Nanobody replacements against the toxin RelE from Actinoplanes

The binder covers a surface of the addiction module toxin RelE where helices lie beside a stretch of strand. Hydrophobic side chains, exposed backbone groups and arginine all occur on this face. The binder is a 122-residue nanobody. All structures and outcomes here are computed predictions, and none has been checked by experiment.

Target sequence: MRLNSGVTRMNKQPDPTPATWTIEVCKTRAGREPFTTFLSSLNPYQRAIAATAIRTVLATRGHAVCETEWGKPLGKGLYEFRVRRTLAAICSEAGIEPPSGIPGGGRVLLRVFFVAYGDRIVLLLGGYNKGRDPSRFRQLREIRRARSILREFRRDQ

Starting nanobody: QVQLQESGGGLVQAGGSLRLSCAASGNITINDEMGWYRQAPGKEREFVAGIDWPGFARYADSVKGRFTISRDNAKNTVYLQMNSLKPEDTAVYYCAVRRSRSWTSPDYSIYWGQGTQVTVSS

Structure prediction before any mutation:
């Protein structure tokens, strides 16, 4: 017999100084989430770097990251978010304290593919660890994969 | 919806340890933070520890260094290792899932478990 369990909903209005993009994770027609699969393939330090960079830099700037070394337009609305920092550097740039208890250090080279749509929404399409596989073949394959996911997303809109 | 089942509560002497577990039934997504709250008699429910899908843990000041939260995404299960327990830790401990609309949205709903009693005797 199940005792009462409740749902409490909270809606806290954030302090409105900079515009903030909503970060969404693409789910394919087959029910897969390529970005979640990518994030699962990372070790804890790499996951922390990716999540922090997305939640601070990408969520603040959206596709404007492409005005800096953080991003590159790939054409036809596809963008690449480029993470090339230590965790400490990302936190310093964002003005936040680094999360404690995350082992490891150093710089990583991660690529995250996204599209911008709607009212300031970033849709994460996937990513890969360029530091582990820097080949142009892998890069082209991952871009091709991201374009396929984007085509499916647009077809379903 | 999400249903939560806690286990591992009980009676322990001060200085002792307990490990709480919470299994979630239903879909847990990347947008979900799993965690623990507690409520002593006559007091408001208070945050204890939380861990998001990527693995970022956060703790109330009163438990930092003594409690460790961990998460098994494959089993939709969260654990709270409680060490160096004090009589002040006596409370009903509630598993919670904080579900956001998007990965960075400030809006959320909290789903609560039934609670498990932790009693720390002198």
């Amino acid at each position: 017999m199940r005792l009462n369990s409740g749902v409490t909903r909270m809606n806290k209005q954030p302090d409105p100084t900079p515009a903030t993009w909503t970060i969404e994770v693409c789910k394919t027609r087959a029910g897969r989430e390529p970005f979640t699969t990518f994030l699962s393939s990372l070790n804890p330090y790499q996951r922390a770097i990716a999540a922090t960079a997305i939640r601070t830099v990408l969520a603040t700037r959206g596709h404007a990251v492409c005005e800096t070394e953080w991003g590159k337009p790939l054409g036809k609305g596809l963008y690449e978010f480029r993470v090339r920092r230590t965790l400490a550097a990302i936190c310093s740039e964002a003005g936040i304290e680094p999360p404690s208890g995350i082992p490891g250090g150093g710089r990583v080279l991660l690529r995250v593919f996204f599209v911008a749509y709607g009212d300031r929404i970033v849709l994460l399409l996937g990513g890969y660890n360029k530091g582990r596989d820097p080949s142009r073949f892998r890069q082209l394959r991952e871009i091709r994969r991201a374009r396929s996911i984007l085509r499916e997303f647009r077809r379903d809109q | 919806q999400v249903q939560l089942q806690e286990s591992g509560g009980g009676l322990v002497q001060a200085g002792g340890s307990l490990r709480l577990s919470c299994a979630a039934s239903g879909n847990i997504t990347i947008n979900d933070e799993m965690g623990w709250y507690r409520q002593a008699p006559g007091k408001e429910r208070e945050f204890v520890a939380g861990i998001d899908w990527p693995g970022f843990a956060r703790y109330a000041d009163s438990v930092k260094g003594r409690f460790t939260i961990s998460r098994d995404n494959a089993k939709n299960t969260v654990y709270l290792q409680m060490n160096s327990l004090k009589p002040e830790d006596t409370a009903v401990y509630y598993c919670a899932v904080r579900r956001s609309r998007s990965w960075t949205s400030p809006d959320y709903s909290i789903y609560w478990g039934q609670g498990t009693q932790v009693t720390v005797s002198s």

Numbering runs sequentially along each chain and follows no antibody scheme. Each trial is compared with the current lead, initially the starting nanobody.

Trial 1. In the P54→L/Y108→W/Y111→M variant, predicted recognition of the target is far poorer. In the lead, P54 of CDR2 rests on target A51, while in CDR3 Y108 packs and pairs backbones with target M10, and Y111 touches target V7. The variant has no reliable pose, and the loss cannot be assigned to any one replacement.

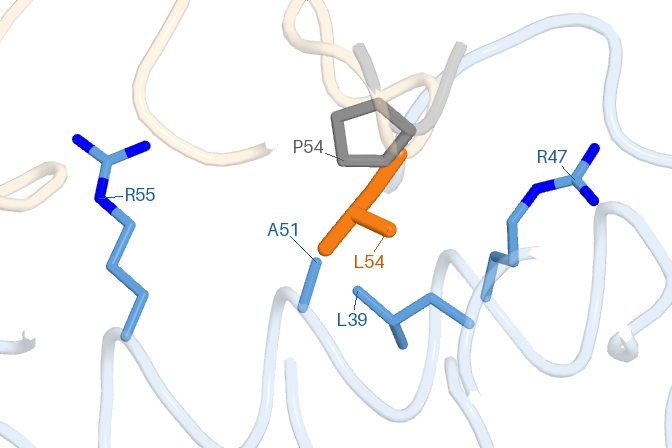
Binder P54→L, with the old side chain gray, the new one orange, and target L39, R47, A51 and R55 blue. These views use one predicted model apiece and draw its polar contacts as dashes; a bond that most other predictions lack is treated as absent in the text.

Trial 2. The W103→F variant shows greatly reduced binding in the model. W103 of CDR3 forms a backbone hydrogen bond with target I23 and lies against target F35, L39, A51, I54 and R55. The smaller ring may fit this site less well in the present sequence context, but the variant cannot be placed with enough certainty to tell.

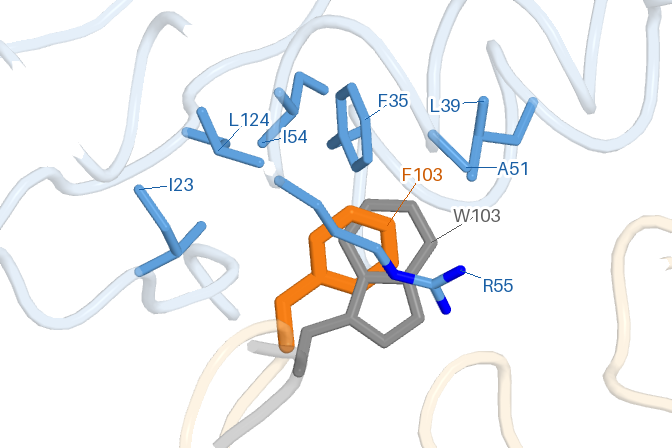
Binder W103→F among target I23, F35, L39, I54 and R55.

Trial 3. Our model estimates that D52→G sharply diminishes binding. D52 of CDR2 forms a salt bridge with target R55. No dependable pose emerges, but glycine has no charge to offer the arginine and may also loosen the loop.

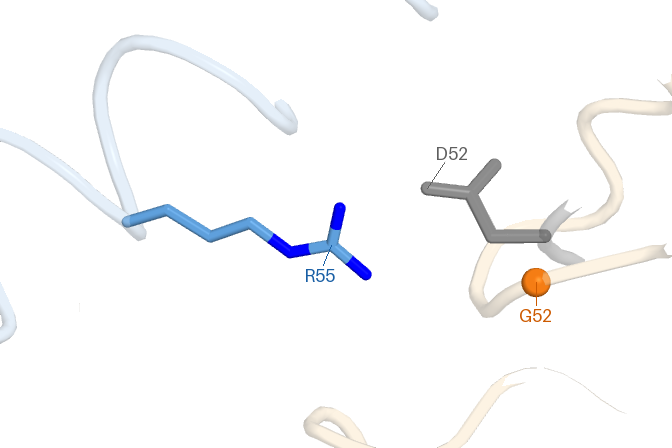
Binder D52→G beside target R55.

Trial 4. In the D32→T/F56→G/P106→S variant, the computed interaction is greatly weakened. F56 of CDR2 rests against target A48 and P99, whereas D32 of CDR1 and P106 of CDR3 make no lasting contact. Losing the ring is a plausible cause, although the trial does not isolate it and the new pose is uncertain.

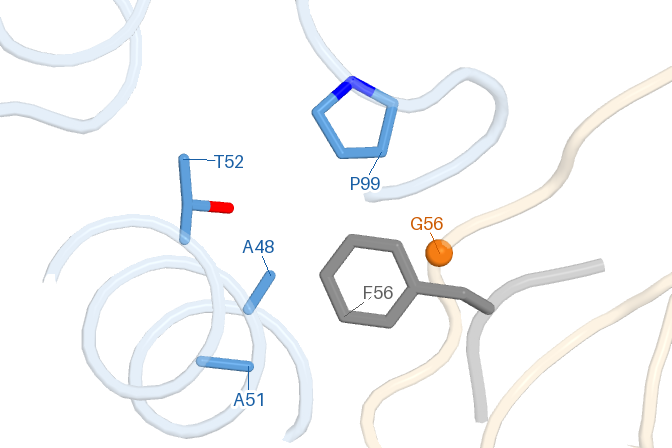
Binder F56→G near target A48, A51, T52 and P99.

Trial 5. F56→N/Y108→M/I110→N, applied to this binder, is predicted to yield a much looser complex. In the lead, F56 covers target A48 and P99, and CDR3 residues Y108 and I110 pair backbones with target M10 and T8. A polar amide probably suits the alanine and proline poorly, but without a trustworthy pose or separate trials the effects remain entangled.

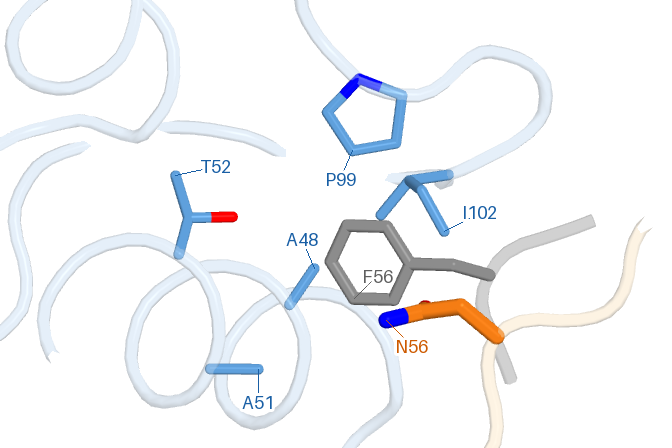
Binder F56→N near target A48, P99 and I102.

Trial 6. S102→L likely disfavors complex formation, according to the model. S102 of CDR3 only grazes target T22 and I23. Leucine may be too bulky beside this strand, though no convincing pose is available to show it.

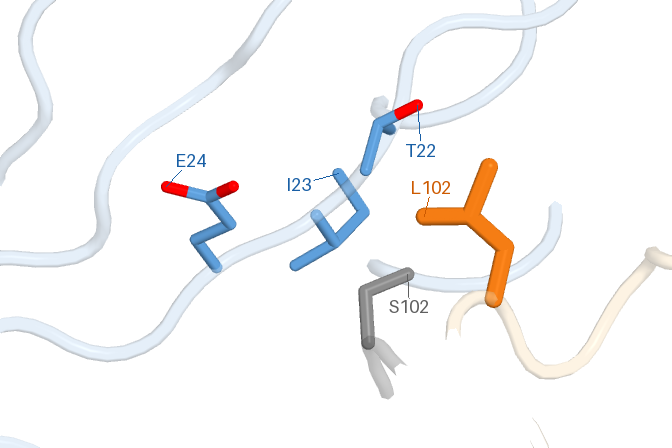
Binder S102→L, laid onto the earlier pose, beside target T22, I23 and E24.

Trial 7. In the I30→N variant, modelled recognition is much poorer. I30 of CDR1 nestles against target V25 and F35. The variant's placement is unresolved, but asparagine would presumably give up water there without finding a polar partner in either side chain.

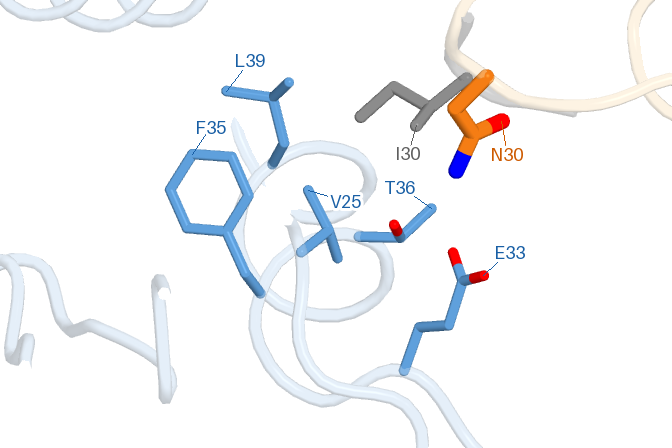
Binder I30→N, laid onto the earlier pose, near target V25, F35 and T36.

Trial 8. The F56→Y variant shows reduced predicted binding. The replacement adds a hydroxyl to the ring that meets target A48 and P99. The extra length or polarity may be unwelcome on this nonpolar patch, though the new contacts cannot be established.

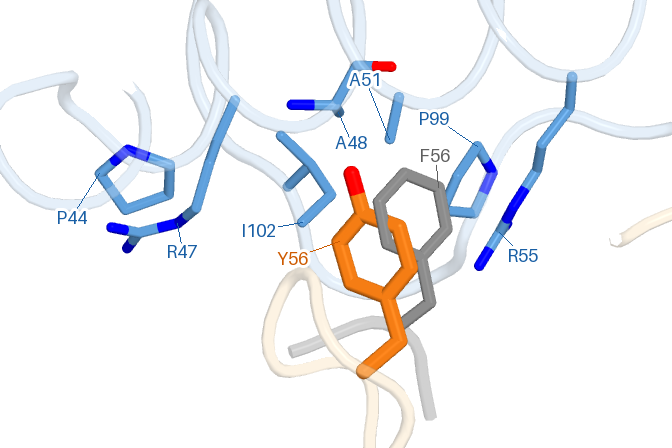
Binder F56→Y near target R47, A48, P99 and I102.

Trial 9. Our model estimates that S109→Y diminishes binding. S109 of CDR3 brushes target V7, T8 and R9, and tyrosine packs against that valine and arginine, but the pose shifts. Binder I30 gains contacts with target I23 and R55 while leaving target F35. Binder W53 loses target T36, and the salt bridge from D52 to target R55 breaks. The new packing seems not to repay these losses.

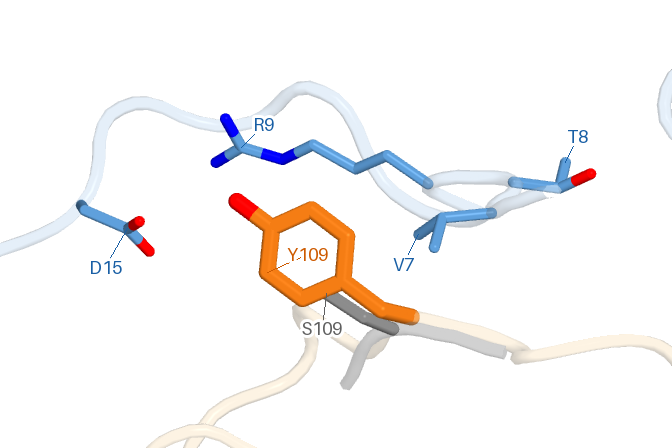
Binder S109→Y, with the old binder laid onto the new pose, near target V7, T8 and R9.

Trial 10. In the F56→I variant, the predicted interaction is greatly strengthened. Isoleucine keeps the contacts with target A48 and P99, and binder I30 gains one with target T36. A compact, branched hydrocarbon may seat better here than a ring, although the contacts alone do not explain so large a gain. This variant becomes the current lead.

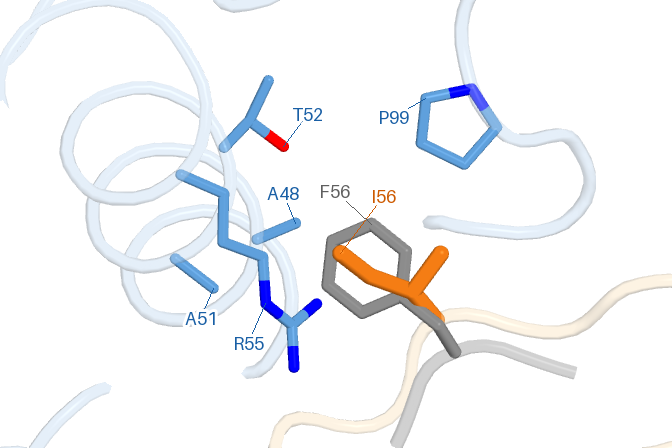
Binder F56→I near target A48, A51, T52 and P99.

Trial 11. I30→N/S102→G/S109→Q, applied to this lead, is expected to yield a far looser binder. I30 now lies against target V25, F35 and T36, while both serines touch the target only lightly. The variant has no reliable pose. Since I30→N was very damaging alone, it may account for much of the loss.

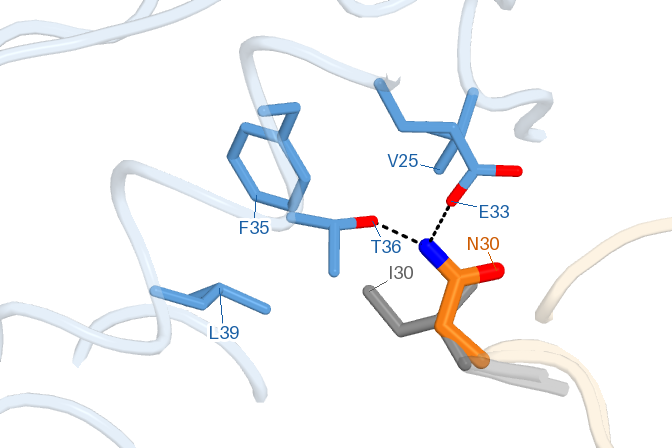
Binder I30→N near target V25, F35, T36 and L39.

Trial 12. T104→N likely favors complex formation, by the model's estimate. T104 of CDR3 hydrogen-bonds to the backbone of target W21 and I23. Asparagine keeps those bonds and packs against target T22, I23 and R55, while binder W103 gains contact with target L124. The longer amide apparently fills more space while still satisfying the backbone. The replacement joins F56→I in the current lead.

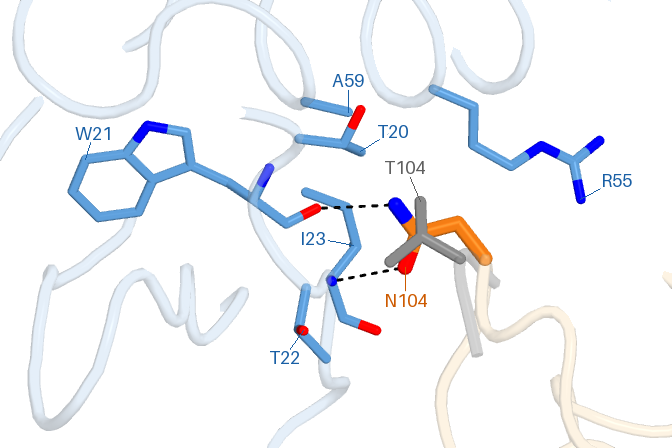
Binder T104→N beside target W21, T22, I23 and R55.

Trial 13. In the W103→F/P106→M/Y108→G variant, predicted recognition is better. F103 retains the backbone pairing with target I23 and most of tryptophan's packing. It gives up target L39 and L124, but gains target V25 and a backbone hydrogen bond to target R55. P106 skimmed target K12 and Y108 held target M10, whereas neither M106 nor G108 makes a persistent contact. Binder N104 also loses its packing against target T22.

W103→F was harmful alone in the starting nanobody, so its effect may depend on the accompanying loop changes or on the earlier replacements. No single change can be credited, and all three pass into the current lead.

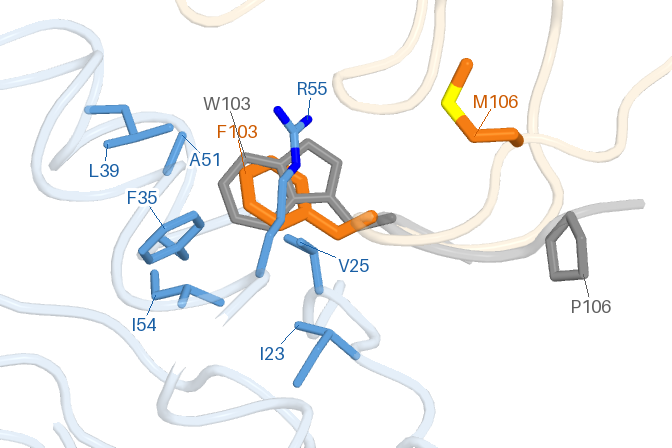
Binder W103→F/P106→M with target I23, V25, F35, I54 and R55.

Trial 14. The G55→F variant shows reduced binding in the model. G55 of CDR2 just reaches target I102, and phenylalanine makes only glancing contact with target P44, R47 and I102. The pose shifts, and binder P54 loses its backbone hydrogen bond to target R47. The ring probably disturbs the loop without finding a pocket.

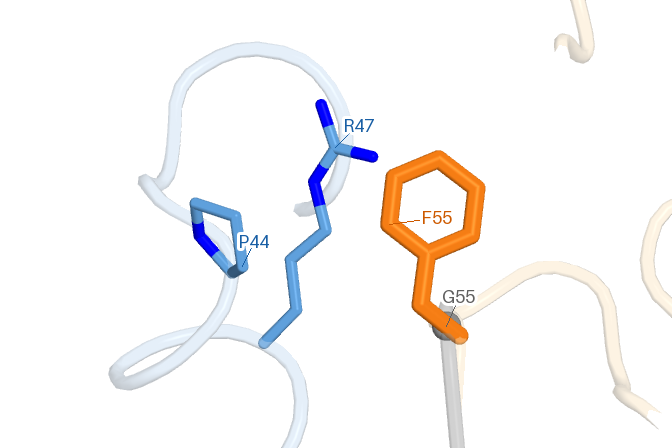
Binder G55→F near target P44 and R47.

Trial 15. Our model estimates that S100→G/F103→L/N104→T severely diminishes binding. S100 of CDR3 has no stable contact, but F103 and N104 both engage target I23 and R55. Leucine removes the aromatic ring, threonine reverses an earlier gain, and glycine may slacken the loop. The pose is uncertain, and these effects cannot be separated.

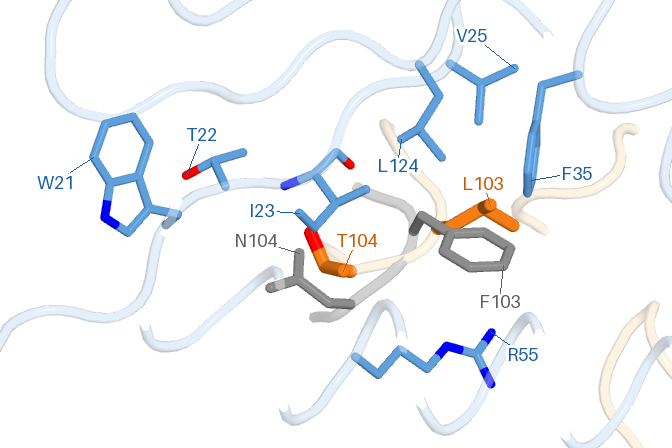
Binder F103→L/N104→T, laid onto the earlier pose, near target W21, I23, F35 and R55.

The best design overall comes from trial 13 and carries F56→I/W103→F/T104→N/P106→M/Y108→G. It is predicted to bind far better than the start, with a confidently modelled interface.

Final nanobody: QVQLQESGGGLVQAGGSLRLSCAASGNITINDEMGWYRQAPGKEREFVAGIDWPGIARYADSVKGRFTISRDNAKNTVYLQMNSLKPEDTAVYYCAVRRSRSFNSMDGSIYWGQGTQVTVSS

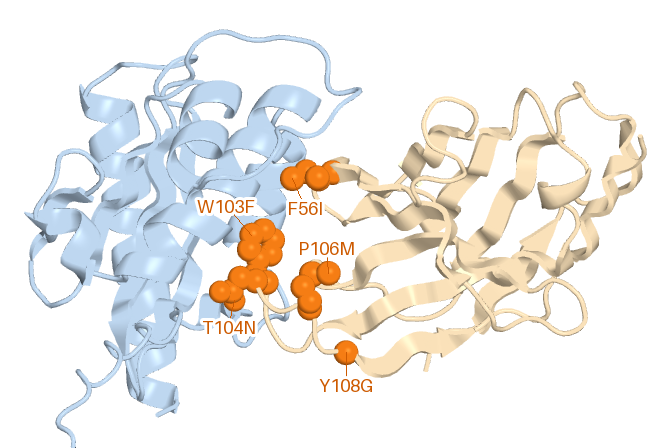
The final complex, with the target pale blue, the binder pale orange, and side chains that differ from the start as orange spheres.

Against this target, the predictions favor hydrophobic packing supported by well-placed polar bonds. In CDR1, they favor a nonpolar side chain at position 30 against target V25, F35 and T36. In CDR2, they favor an acid at 52 for target R55, and isoleucine over an aromatic ring at 56 for target A48 and P99. Binder W53 covers target T36, L39 and S40, and binder P54 meets target R47 and A51, though neither was varied alone. In CDR3, the favored designs have an aromatic residue at 103 between the target's strand and helices, with the best ring size apparently depending on context, and asparagine at 104 bonding to the backbone of target W21 and I23.

The predictions disfavor removing the acid at binder position 52, adding polarity at 30 or 56, and adding bulk at 55, 102 or 109. Steady contacts with the target's N-terminal segment are absent from the final interface, and appear not to be worth gaining at the expense of the main hydrophobic patch and its salt bridge.